# Side-chain preferences at the interface of a minibinder and a TY-Chap domain

The target was a TY-Chap N-terminal domain-containing protein from Actinomycetes, with this sequence, which may represent a single domain: MDWEHFITALAEELAKLPAGALVVISEPGEGKQSRYVQFAQSSGELVGYVVYNGFLDERVRATPRGEEAIMDAGWNPPRGPHDNWWQSLGWPATSKQYRDLARAIVIALRDGYGIDDISHWRYQAWNERSGEPIELRGLGLRPR

The starting minibinder had 72 residues: MSKEEKKEKLREAWEEIREAYYEIMDELRELADEVEDEEVKELIIELRFIVRQLYFEMSYMYSQAKQRIENL

The site comprised target strands bearing L22, V24, Q38, Y49 and W126, flanked by loops around F55 and D83 and by a loop from E128 to P133. Binder helix 2 lay across the strands, while helix 1 reached E128 and R129. All structures and outcomes described here were computational predictions, untested by experiment. Each variant was compared with the parent sequence, the best design up to that point, and mutations were carried forward only where stated.

## Helix 2 on the strands and the D83 loop

The first mutation, F56S, replaced a binder ring that packed against target L22, V24, Q38 and W126. Predicted binding was greatly reduced. No reliable complex emerged, probably because a small, polar serine could not cover this largely hydrophobic patch.

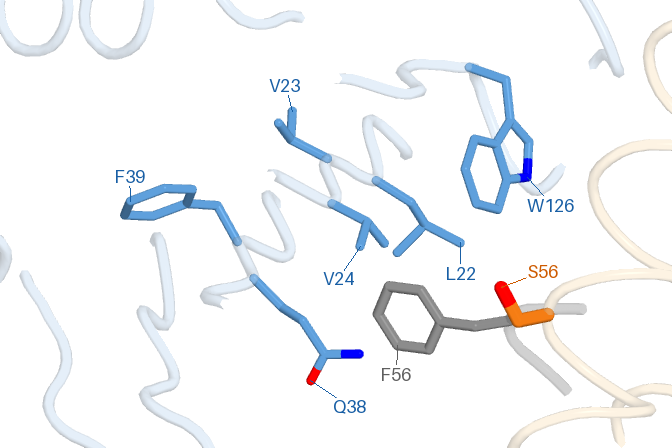
F56S near target L22, V24, Q38 and W126, with the old side chain in gray, the new one in orange and target residues in blue. Only one of the repeated predictions is pictured each time, with dashes for its possible hydrogen bonds; the description keeps to bonds found in a majority of the models.

S59Y+E70F altered a serine that touched and hydrogen-bonded to target W126, along with a glutamate that had no lasting target contact. The variant was a poorer predicted binder, and its placement was uncertain. Tyrosine may have been too bulky beside W126, although E70F could also have contributed.

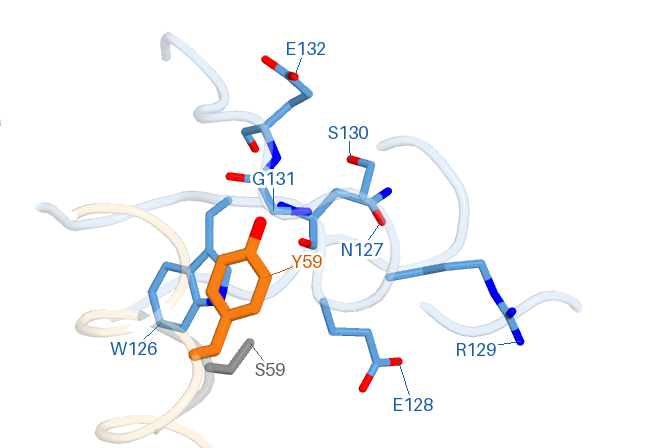
S59Y beside target W126 and E128 to E132, with the variant superimposed on the earlier design's pose.

Binder F49, which rested against target F55, D83 and N84, was enlarged in F49W. Predicted binding was essentially unchanged. Tryptophan still packed against F55 and D83 and formed a hydrogen bond to N84, suggesting that this edge had room for a larger ring but gained little from it.

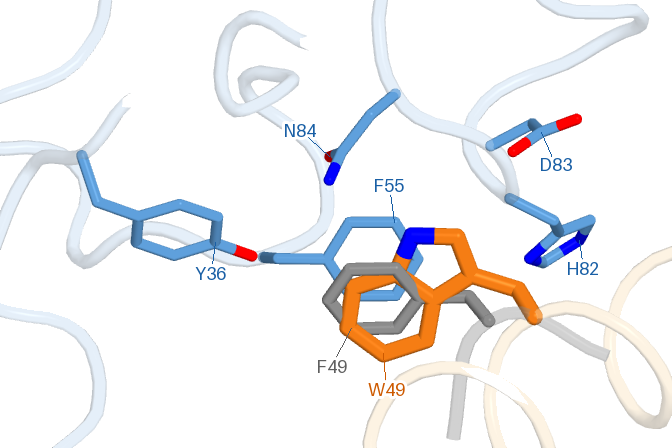
F49W among target F55, D83 and N84.

Q53A removed the binder amide that hydrogen-bonded to target Q38. This made little difference to predicted binding. Alanine made no persistent contact, so the bond appeared dispensable, perhaps because water could satisfy these polar groups about as well.

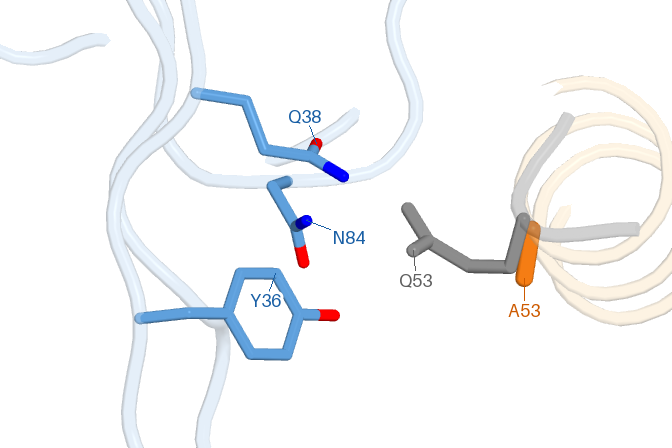
Q53A near target Y36, Q38 and N84.

## The loop from E128 to P133

Binder S63 sat against target W126 and G131 and hydrogen-bonded to the G131 backbone. With S63D, predicted binding fell sharply. The binder had no well-defined position, plausibly because a carboxylate was costly to bury in this close space near the acidic target E132.

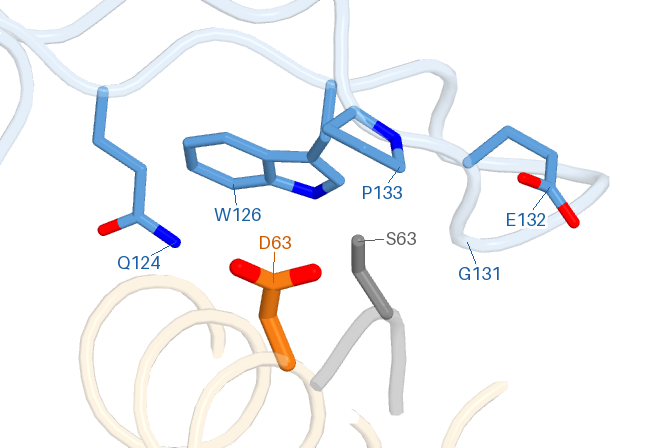
S63D beside target W126, G131 and E132.

In E15Q+Q67R, the original glutamate only grazed target R129, while the glutamine packed against target P133. This was a much poorer predicted binder, with no dependable binding mode. Both mutations made the binder more positive, which may have been unfavorable near R129, but their effects could not be separated.

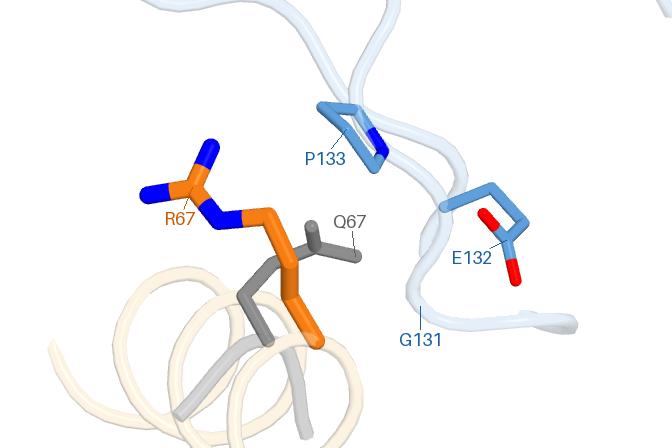
Q67R next to target G131, E132 and P133.

## The aromatic residues of helix 2

F49N put a small amide in place of the ring lying on target F55, D83 and N84. Predicted binding was reduced, and the complex could not be modelled with confidence. Lost packing was one possible cause, but asparagine also favors helices poorly, so the result did not establish a need for a ring.

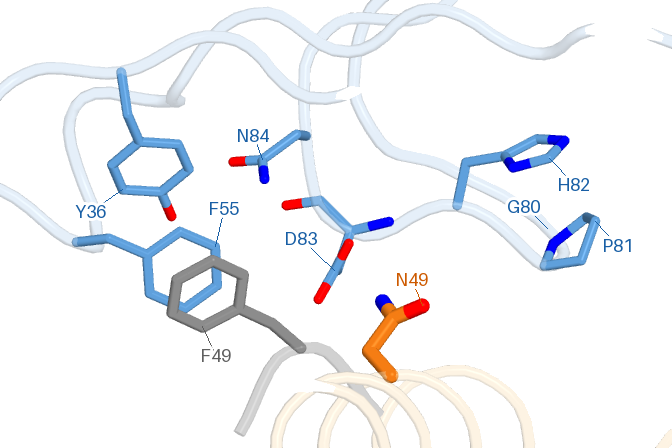
F49N near target F55 and the loop from G80 to N84.

Binder Y55 hydrogen-bonded to target E128, and Y55W exchanged its phenol for an indole. The result was a poorer predicted binder whose position remained unresolved. The larger ring presumably could not present its NH to E128 as tyrosine had presented its hydroxyl.

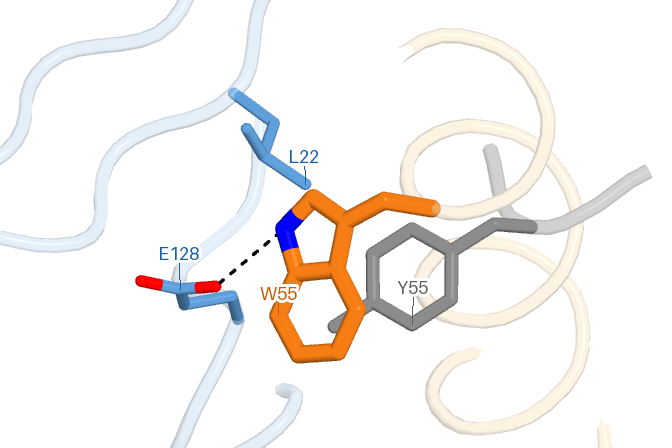
Y55W with target L22 and E128.

F56Q placed glutamine where phenylalanine had covered target L22, V24, Q38 and W126. It lowered predicted binding and gave no convincing arrangement of the two chains. As with serine, a polar side chain seemed a poor substitute for a broad nonpolar face.

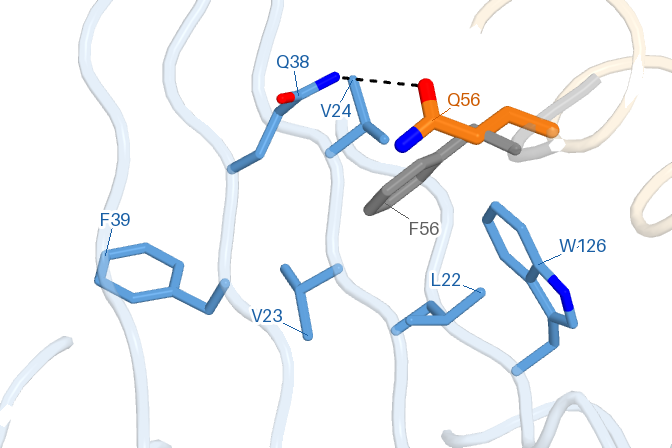
F56Q over target L22, V24, Q38 and W126.

## The two helices and the flanking loops

On helix 1, R18Y replaced an arginine that lay against target R129, bringing positive charges together. The variant was a far better predicted binder. Y18 packed against both E128 and R129. Nearby, binder W14 and E15 gained packing against R129, and W14 formed a hydrogen bond to its backbone. A neutral ring probably relieved the repulsion while giving the target arginine a surface to lie on. R18Y was carried forward as the new parent sequence.

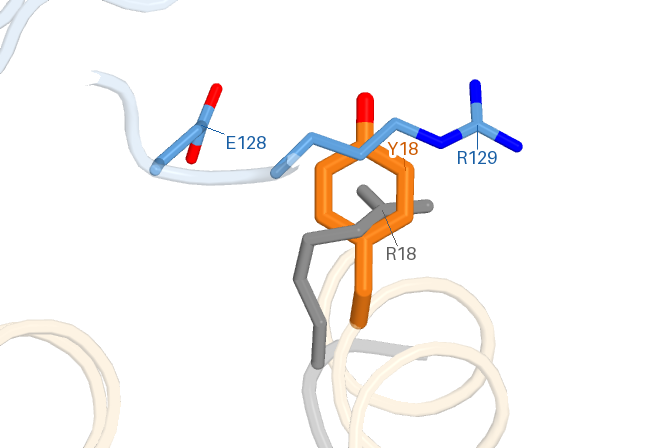
R18Y beside target E128 and R129.

In this parent, binder F49 touched target F55, H82, D83 and N84, while binder R52 formed a salt bridge with D83 and both packed against and hydrogen-bonded to target Y49. Changing them together in F49M+R52A greatly reduced predicted binding. M49 retained only D83, A52 had no stable contact, and binder Q53 lost its bond to Q38. Losing the polar reach of R52 was a plausible cause, though this variant did not isolate it.

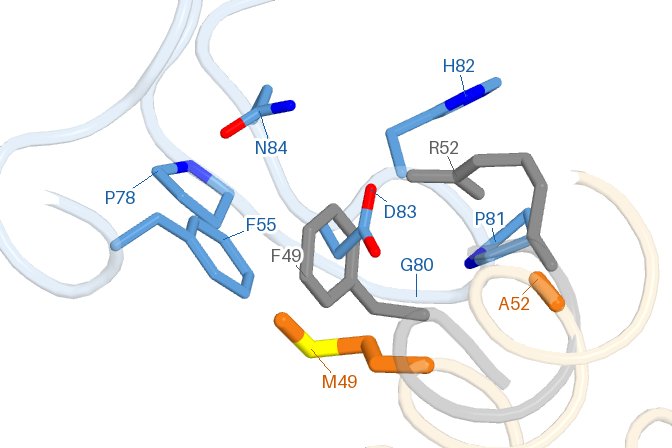
F49M+R52A near target F55, H82, D83 and N84.

Y55R+F56N removed neighboring rings, the first packed against and bonded to target E128, the second covering target L22, V24, Q38 and W126. Predicted binding dropped steeply, and no trustworthy complex was obtained. Arginine could in principle pair with E128, but any such benefit was insufficient. The result agreed with the other polar replacements at 56, without showing which mutation mattered more.

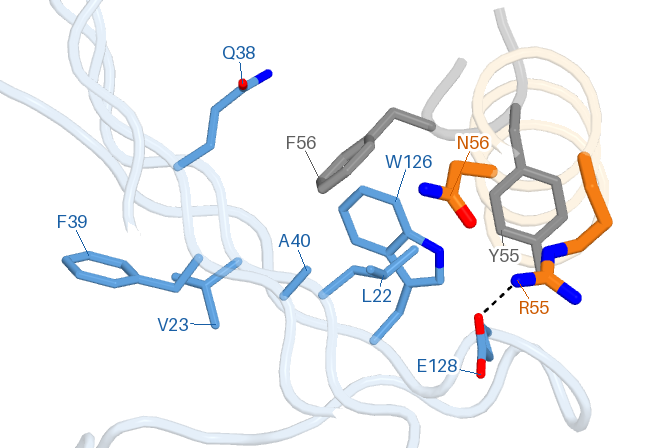
Y55R+F56N facing target L22, Q38, W126 and E128.

Binder Y60 lay on target Q124 and W126. Its replacement in Y60D produced a much poorer predicted binder that lacked a settled orientation. Aspartate likely left the W126 ring poorly covered while placing a charge beside it.

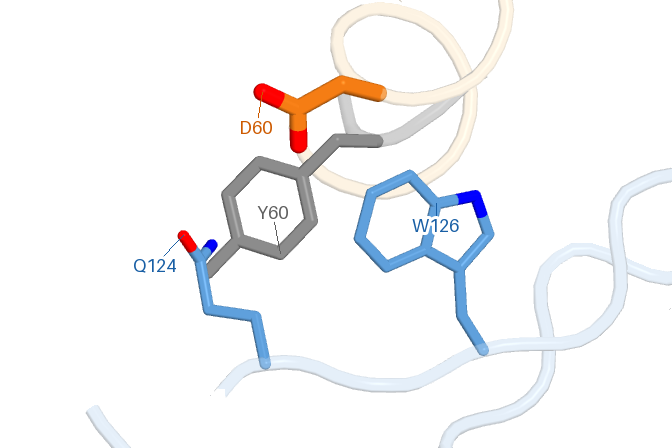
Y60D next to target Q124 and W126.

Y22G+Q67T changed a helix 1 tyrosine that packed against and hydrogen-bonded to target E128, together with the glutamine on target P133. Predicted binding was strongly reduced. G22 made no sustained contact, and T67 only brushed P133. Binder K66 lost its bond to the S130 backbone and Q53 its bond to Q38, although Y62 gained packing against S130. Glycine may have both deprived E128 of a partner and loosened the helix, but the threonine could have shared responsibility.

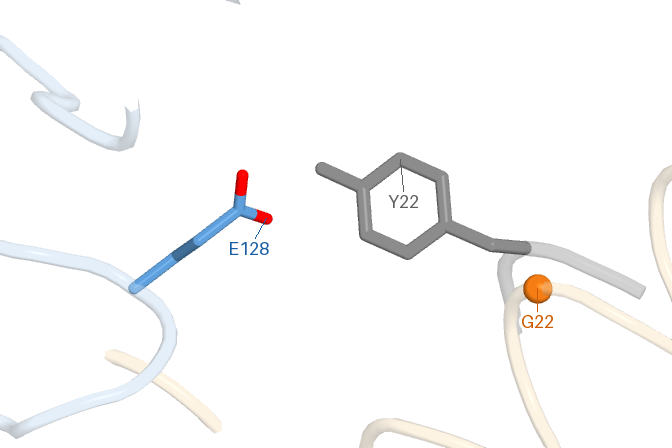
Y22G near target E128.

## Helix 2 between D83 and W126

R52H shortened the binder side chain that bonded to target Y49 and paired with target D83. This variant was a far poorer predicted binder. Histidine scarcely reached Y49, and the salt bridge disappeared. Binder Q53 again lost its bond to Q38, while Y62 gained contact with S130. The short, mostly neutral ring was apparently unable to bond to either partner of the arginine.

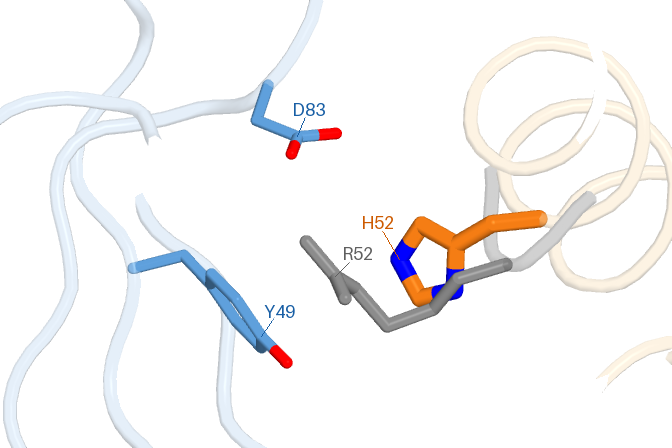
R52H with target Y49 and D83.

F56W+S63N enlarged both the ring over target L22, V24, Q38 and W126 and the serine against target W126 and G131. Predicted binding was reduced. W56 nevertheless kept the old contacts and added A40, and N63 preserved those of serine. Elsewhere, binder R52 and Y62 gained bonds to the backbones of P81 and S130, respectively. Binder Q53 exchanged its Q38 bond for packing on target F55, which binder F49 no longer touched. These contacts did not clearly explain the decline.

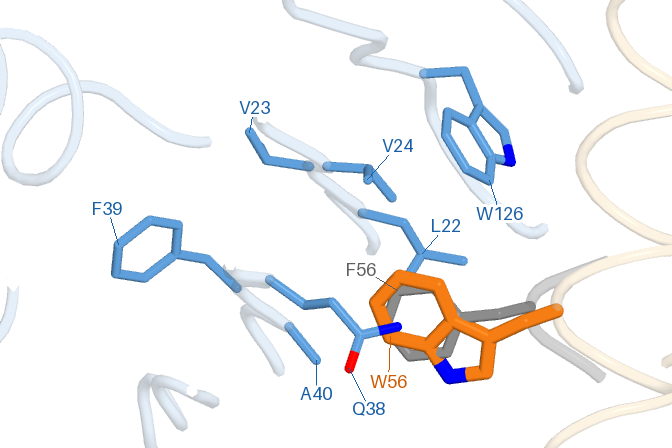
F56W over target L22, V24, Q38, A40 and W126.

F49A+R52Q trimmed the ring on target F55 and H82 to N84, and neutralized the residue that engaged target Y49 and D83. Predicted binding stayed about level. A49 touched only D83, while Q52 kept the hydrogen bond to Y49 without a salt bridge. Neither the ring nor the charge was therefore essential in this combination. Since alanine and histidine at 52 had both lost the Y49 bond, reaching that residue may have mattered more than charge. Tolerance of the helix-favoring alanine at 49 also suggested that F49N had suffered from something other than small size.

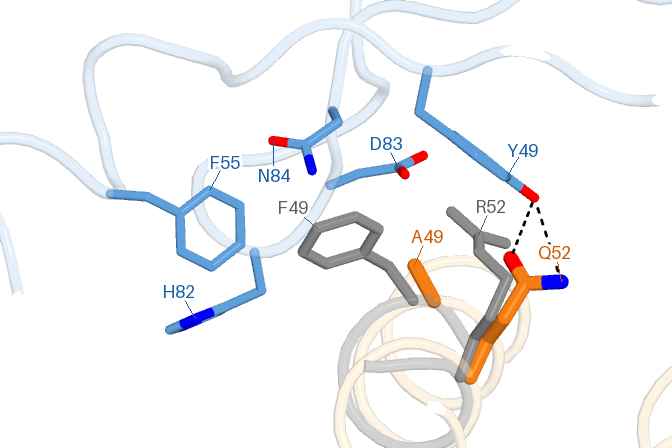
F49A+R52Q near target Y49, F55, D83 and N84.

I45Y+F56W changed an isoleucine that touched target R79 and the phenylalanine over target L22, V24, Q38 and W126. Predicted binding was improved. Y45 had no consistent target contact, W56 again extended to A40, and binder Q53 lost its bond to Q38. Fuller coverage of the strands was a reasonable explanation, but F56W was never tried alone and had accompanied a decline when paired with S63N. Neither mutation could be credited separately, and both were carried forward.

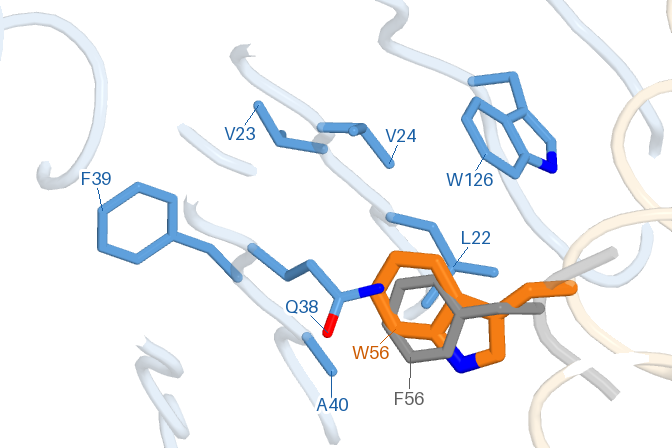
F56W against target L22, V24, Q38, A40 and W126.

## The interface as a whole

The best design, R18Y+I45Y+F56W, was a far better predicted binder than the starting sequence and had a confidently modelled interface: MSKEEKKEKLREAWEEIYEAYYEIMDELRELADEVEDEEVKELIYELRFIVRQLYWEMSYMYSQAKQRIENL

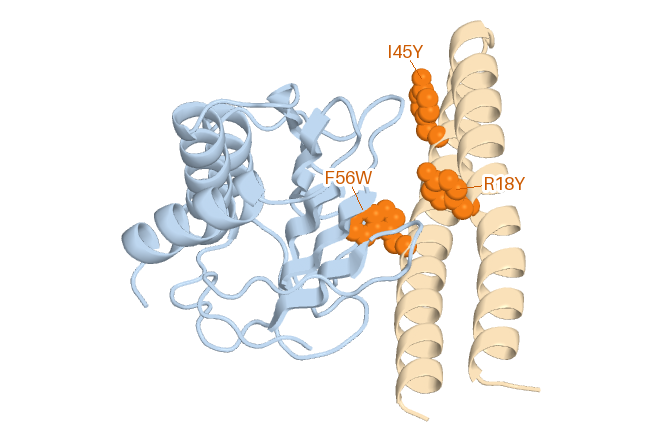
The final complex, with the target in pale blue, the binder in pale orange and the side chains that differ from the start as orange spheres.

On the target's strands, the predictions favored a large aromatic residue at binder position 56, covering L22, V24 and W126, and tyrosine at 60, against Q124 and W126. Polar replacements at 56 and aspartate at 60 fared poorly. Serines at 59 and 63 suited the close approach to W126 and G131. Aspartate at 63 was strongly disfavored, whereas the evidence against other larger residues at these positions came only from paired mutations.

Around target E128 and R129, the predictions favored a neutral ring at binder position 18 and retention of the tyrosines at 22 and 55 that bonded to E128. Binder W14, E15 and K66 also engaged this loop in the final model, the latter two through salt bridges to R129 and E132. Position 52 appeared to need a long polar side chain able to reach target Y49, either arginine or, alongside A49, glutamine. Positions 49 and 53 were more permissive, although asparagine at 49 was disfavored. Overall, the predictions favored keeping the hydrophobic strand surface covered, supplying hydrogen-bond donors to E128, and avoiding a positive charge against R129.